Sequence changes in a minibinder for a YodL-like protein

The site on this YodL-like protein from Bacillaceae mixes aromatic and aliphatic side chains with lysines and polar loops. A binder has to cover such a surface without stranding charged or hydrogen-bonding groups away from water. All structures and binding effects here were computed, and none was measured.

Target sequence: MLKSKRLSWSALRKKDYEIALFQTEHPRDRKGYRMVYRGIINAESHFDVVTKVFKMFNIKDLIPKNYQGRTVMSGDIIMIVDHYEKKRYYRLQSGGWTEVNRLHVC

Starting sequence of the 81-residue binder: SIELSFRELYRALARNSDDPDAAIFLVREALRSARRSREPNAPRQARVLQRFLDRLQRAQSRGTFRLDRETISNLIRRLEQ

The starting binder, which had no reliable modelled placement, served as the first working design. Each variant made two changes to the working design and was compared with it.

Leu4→His/Phe25→Ile had a negative predicted effect. The changes lay in the binder's N-terminal loop and helix 2, and neither sequence docked reliably enough for contacts to explain the result.

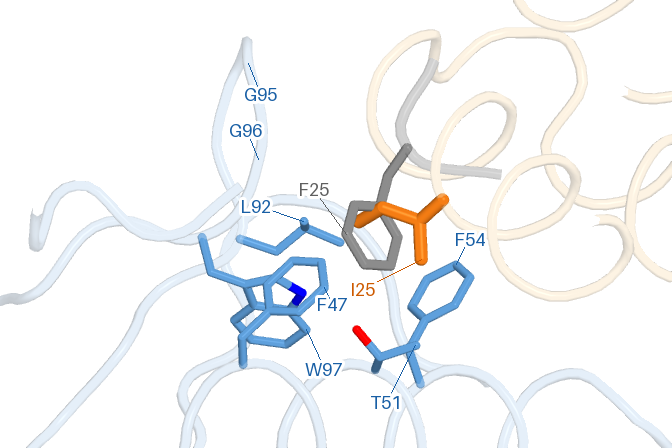
Phe25→Ile near target Phe47, Phe54 and Trp97, with the old side chain gray, the new one orange and target residues blue. The close-ups each come from a single predicted structure, whose polar contacts are dashed; the description keeps to bonds found in a majority of the models.

For Ser1→Arg/Arg15→Val, the predicted effect was negative. A positive charge moved from helix 1 to the N-terminus, but the placement stayed uncertain.

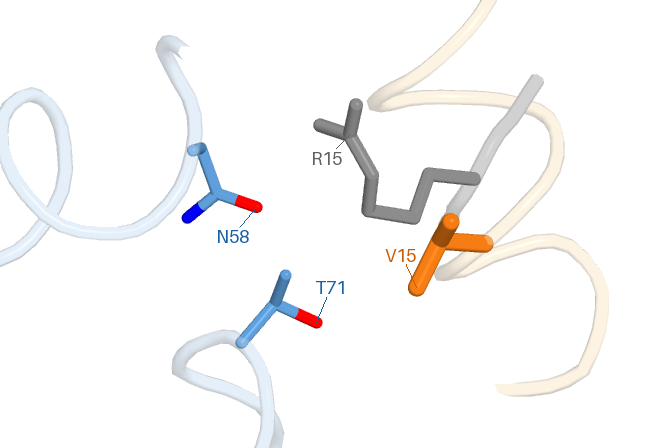
Arg15→Val with target Asn58 and Thr71.

Ile2→His/Asp19→Glu gave a negative predicted effect. These loop changes, one adding polarity and one lengthening an acid, again left no dependable interface to interpret.

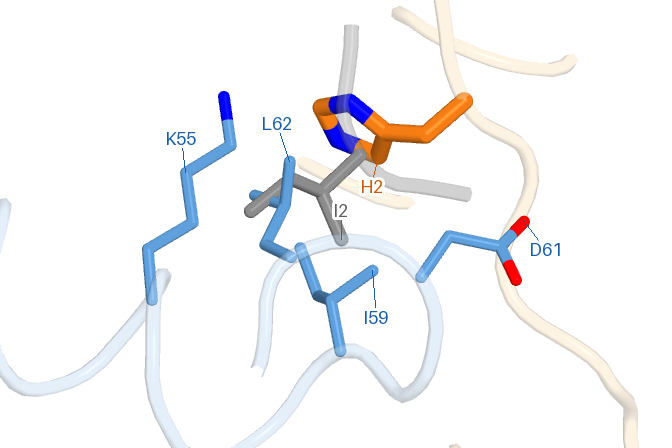
Ile2→His with target Lys55, Ile59, Asp61 and Leu62, the old binder overlaid on the new pose.

Arg11→Glu/Ala12→Ile had a positive predicted effect and became the working design. A defined interface appeared along helix 1: Glu11 hydrogen-bonded to the backbone of target Lys60, and Ile12 rested against target Phe54, Asn58 and Ile59. An acid probably suited this lysine-bearing region better than arginine, while isoleucine offered more nonpolar surface than alanine. Their contributions were not separated.

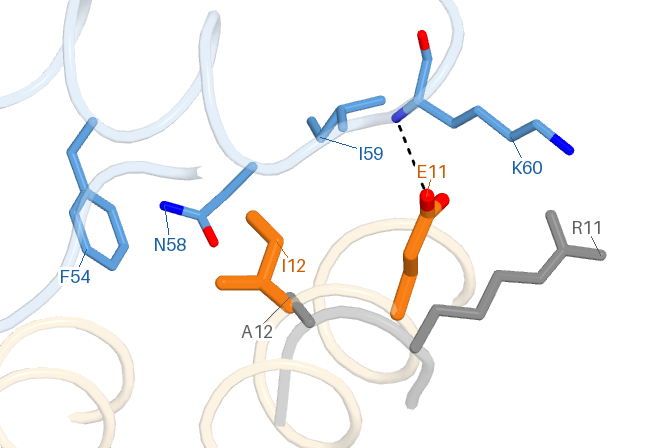
Arg11→Glu/Ala12→Ile with target Phe54, Asn58, Ile59 and Lys60.

The predicted effect of Glu11→Trp/Phe25→Met was strongly negative, and the binder lost its defined placement. Tryptophan removed the carboxylate that had bonded to target Lys60. In helix 2, flexible methionine replaced a ring that had nestled among target Phe47, Thr51, Phe54, Leu92, Gly96 and Trp97. Either loss could have been responsible.

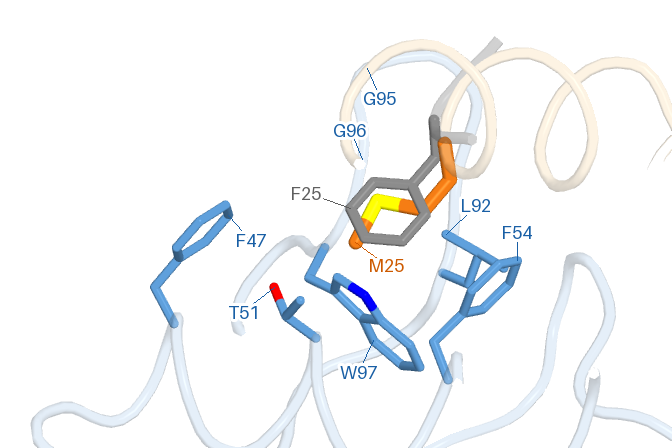
Phe25→Met with target Phe47, Phe54, Leu92 and Trp97.

With Ile2→Val/Arg32→Phe, the predicted effect was negative. Ile2 had touched target Thr51, and Arg32 in helix 2 had lain against target Phe47; neither replacement kept a stable contact. Binder Leu26 also left target Phe54, suggesting generally looser packing.

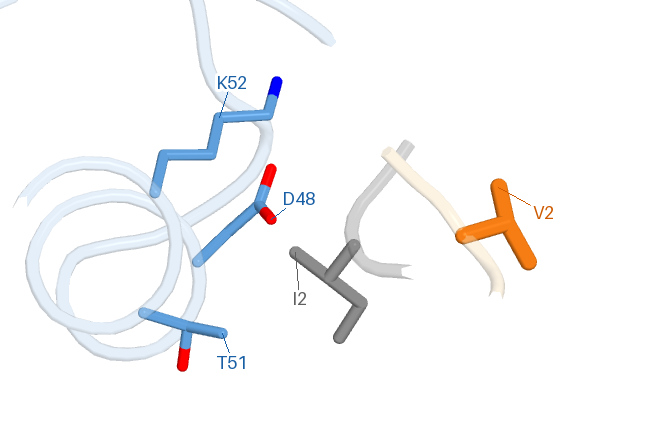
Ile2→Val with target Asp48, Thr51 and Lys52.

Ile2→Asp/Glu8→Gln produced a positive predicted effect and was carried forward. Asp2 only grazed target Lys55, while Gln8 in helix 1 stayed against target Ile59 but gave up glutamate's salt bridge to Lys55. Binder Asp21 gained a hydrogen bond to target Ser74, although it and binder Ile24 lost contact with target Gly95. These exchanges did not clearly explain the gain.

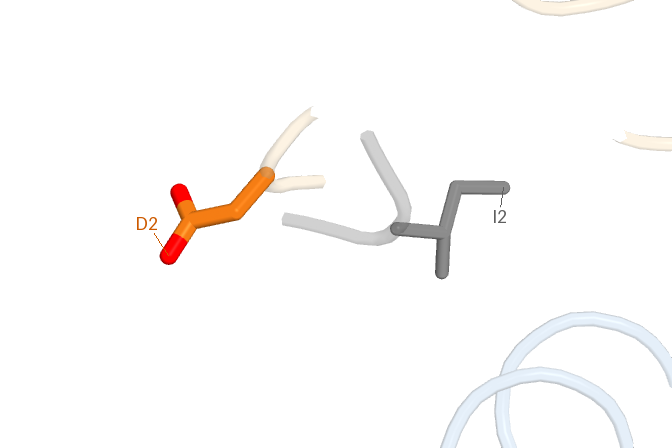
Ile2→Asp, with the old binder overlaid on the new pose and no target residue close enough to draw.

Leu4→Tyr/Arg15→Lys was strongly negative in its predicted effect. Tyrosine lay against target Lys55 as leucine had. Arg15, however, had hydrogen-bonded to the backbone of target Asn58 and touched target Thr71, whereas lysine only brushed Thr71. The missing bond may have mattered, and restored contacts with target Gly95 did not compensate.

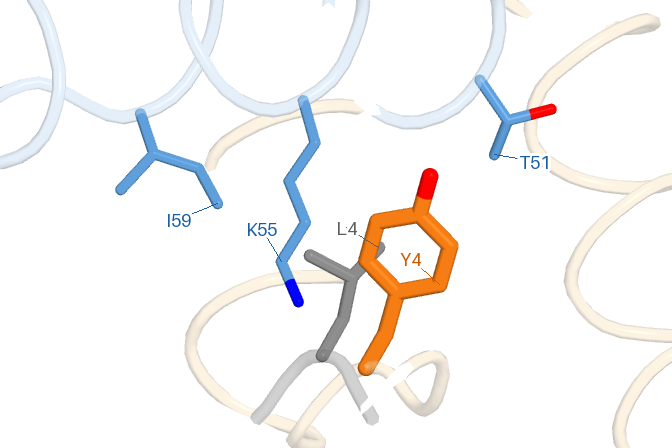
Leu4→Tyr with target Thr51, Lys55 and Ile59.

A strongly negative predicted effect followed Asp19→Gln/Gln60→Phe. Asp19, in the loop before helix 2, had hydrogen-bonded to the backbone of target Ser74. Glutamine made only glancing contact with target Met73 and Ser74, and binder Asp21 also lost Ser74. In helix 3, Phe60 gave up a marginal contact with target Ser94. Disruption around Ser74 seemed the likelier cause.

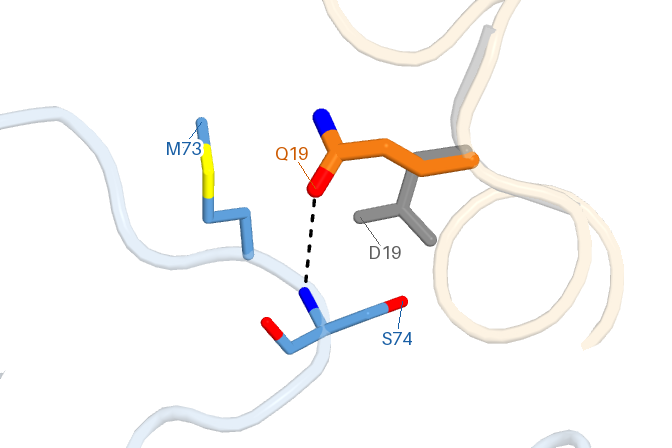
Asp19→Gln with target Met73 and Ser74.

For Arg15→Asn/Arg69→Pro, the predicted effect was positive, and both changes were kept. Asn15 no longer touched target Thr71 but preserved the bond to the Asn58 backbone, suggesting that a short amide sufficed. Position 69, in helix 4, had no stable target contact before or after. Binder Glu11 gained contact with target Ile59, and binder Asp19 took over from Asp21 in bonding to target Ser74. Binder Asp2 came close to the like-charged target Asp48.

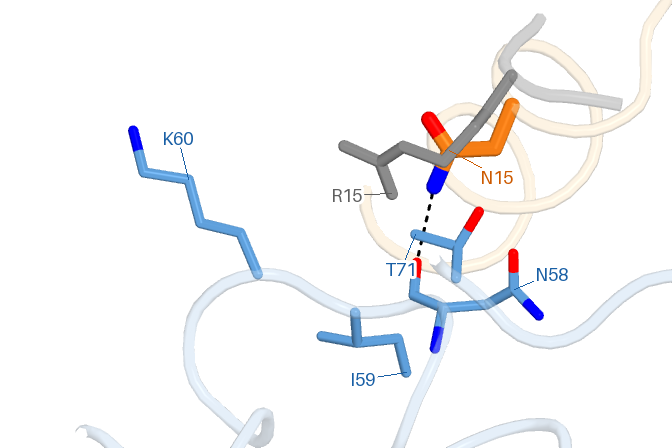
Arg15→Asn with target Asn58, Ile59, Lys60 and Thr71.

Leu26→Ile/Glu29→Val had a positive predicted effect and gave the next working design. In helix 2, Ile26 kept leucine's contact with target Phe54, while Val29 retained target Thr51 but lost Phe47. Removing a carboxylate from this largely nonpolar patch may have helped. Binder Asp2 also exchanged its proximity to target Asp48 for a salt bridge with target Lys14. Binder Asp21 regained hydrogen bonds to target Ser74 and the Gly95 backbone, while binder Asp19 kept only its backbone bond to Ser74.

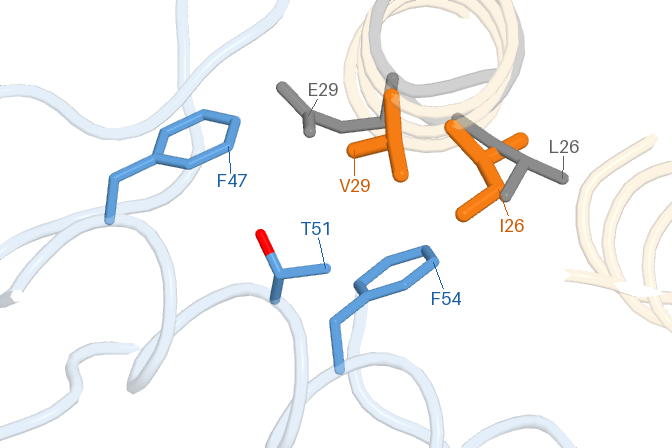
Leu26→Ile/Glu29→Val with target Phe47, Thr51 and Phe54.

Asn16→Leu/Phe25→His gave a large negative predicted effect. Leu16 in helix 1 traded a hydrogen bond to target Asn58 for contact with Phe54. His25 hydrogen-bonded to target Trp97 but lost Phe47, Thr51 and Phe54, and binder Asp21 lost its bonds to target Ser74 and Gly95. The smaller, polar ring apparently filled the hydrophobic pocket less well.

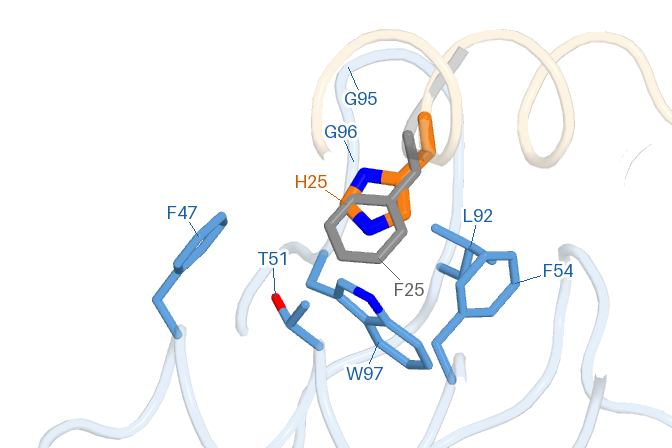
Phe25→His with target Phe47, Thr51, Phe54 and Trp97.

The predicted effect of Phe25→Ala/Ile26→Glu was strongly negative, with no reliable placement remaining. Alanine removed the pocket-filling ring, and glutamate put a charge where isoleucine had met target Phe54. Both plausibly undermined the nonpolar center of the interface.

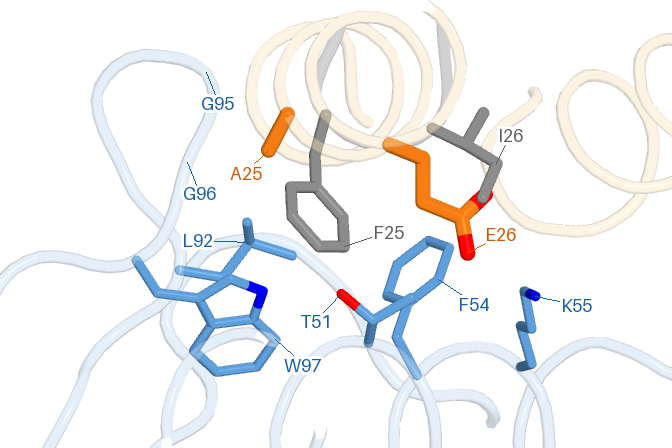
Phe25→Ala/Ile26→Glu overlaid on the earlier design's pose, with target Phe54, Leu92 and Trp97.

With Phe25→Val/Ile26→Met, the predicted effect was strongly negative. Met26 still touched target Phe54, but Val25 reached only target Leu92, and binder Asp21 again lost its bonds to target Ser74 and Gly95. Hydrophobicity without the ring's size and shape appeared insufficient at position 25.

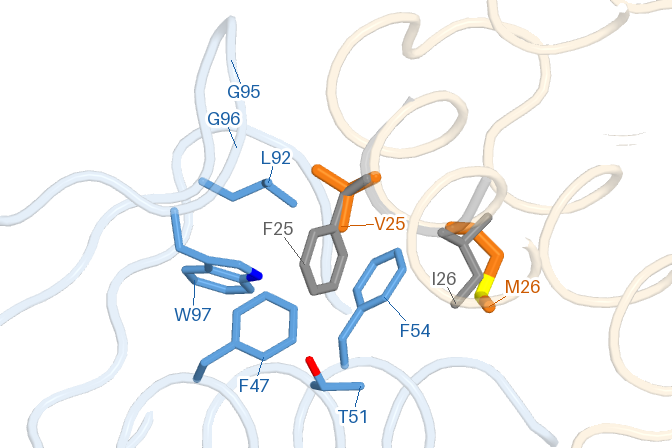
Phe25→Val/Ile26→Met with target Phe47, Phe54, Leu92 and Trp97.

Leu4→Gln/Ile24→Val had an essentially neutral predicted effect and was not adopted. Val24 in helix 2 kept isoleucine's contact with target Gly95. Gln4 left target Lys55, which binder Ile26 now touched, and the salt bridge from binder Asp2 to target Lys14 disappeared. These peripheral contacts therefore seemed dispensable.

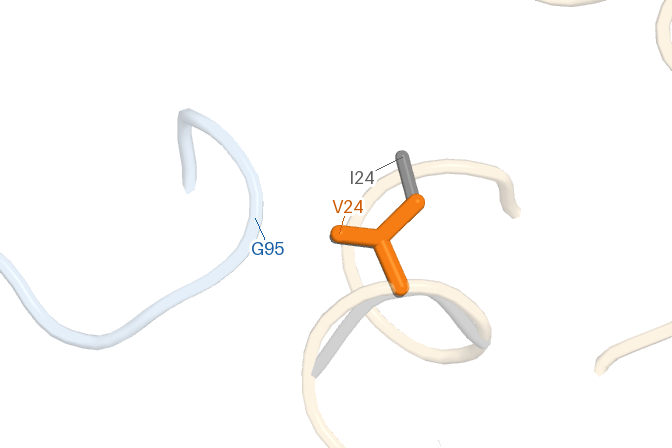
Ile24→Val with target Gly95.

For Leu4→Gln/Asp21→Arg, the predicted effect was strongly negative, and the binder no longer docked reliably. Because Gln4 had been tolerated alongside Val24, Arg21 was the likelier cause. Asp21 had fitted against target Leu92 through Gly95, hydrogen-bonding to Ser74 and to the backbone of Ser94 and Gly95. A long, positively charged hydrogen-bond donor was unlikely to replace that compact acceptor.

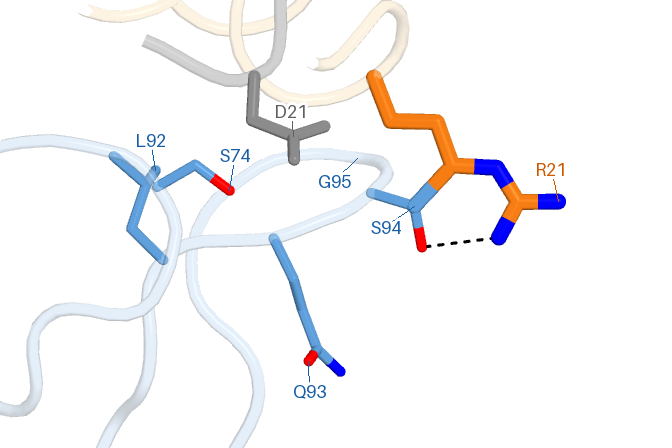
Asp21→Arg with target Ser74, Leu92, Gln93, Ser94 and Gly95.

Glu11→Met/Val29→Pro had a large negative predicted effect and left the placement uncertain. Methionine lacked the carboxylate that had bonded to the target Lys60 backbone. Proline, replacing a valine that touched target Thr51, may also have distorted helix 2.

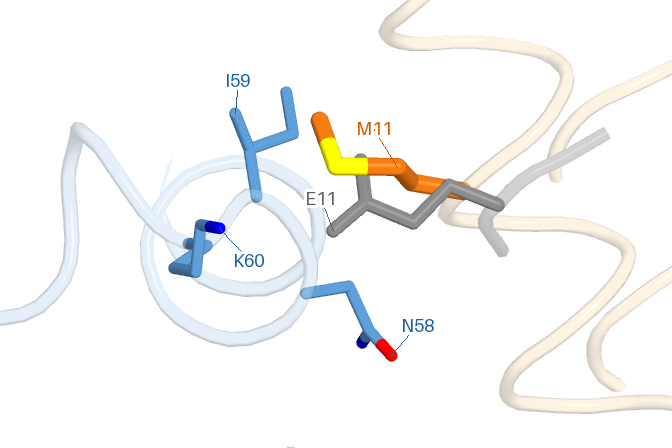
Glu11→Met with target Asn58, Ile59 and Lys60.

Ser1→Gln/Asp19→Leu was strongly negative in its predicted effect. Leu19 touched target Met73 instead of bonding to Ser74, and the binder shifted. The backbone of binder Gln1, a position previously without stable contact, and that of binder Glu3 formed hydrogen bonds to target Lys55. However, binder Leu4 left Lys55, and binder Phe25 lost target Phe47 and Leu92. The new terminal bonds apparently could not offset the disturbed center.

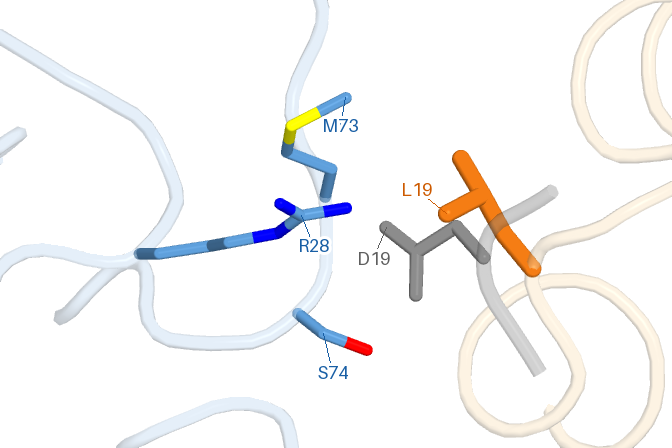
Asp19→Leu with target Met73 and Ser74.

The best design overall was the one reached with Leu26→Ile/Glu29→Val, and it also carried Ile2→Asp/Glu8→Gln/Arg11→Glu/Ala12→Ile/Arg15→Asn/Arg69→Pro. Its interface was modelled with confidence, and the predicted effect relative to the start was strongly positive.

Final sequence: SDELSFRQLYEILANNSDDPDAAIFIVRVALRSARRSREPNAPRQARVLQRFLDRLQRAQSRGTFRLDPETISNLIRRLEQ

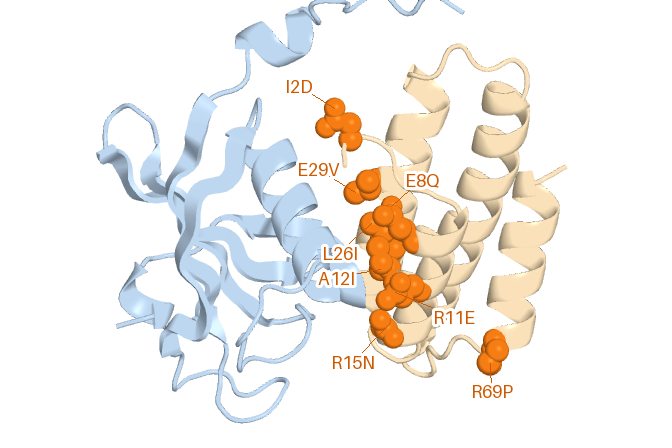
The final complex, with the target pale blue, the binder pale orange and side chains that differ from the start as orange spheres.

Although paired changes left individual contributions uncertain, the predictions favored a nonpolar center bordered by well-placed polar groups. The center was binder Phe25, set among target Phe47, Phe54, Leu92 and Trp97 and supported by aliphatic residues at binder positions 12, 26 and 29. Around it, they favored binder Asp19 and Asp21 at target Ser74 and the Ser94–Gly95 loop, binder Glu11 at the target Lys60 backbone, and hydrogen-bonding side chains such as binder Asn15 and Asn16 at target Asn58. They disfavored smaller or more polar replacements for Phe25, loss of the acids at 11, 19 and 21, and probably charge at 26 or proline at 29.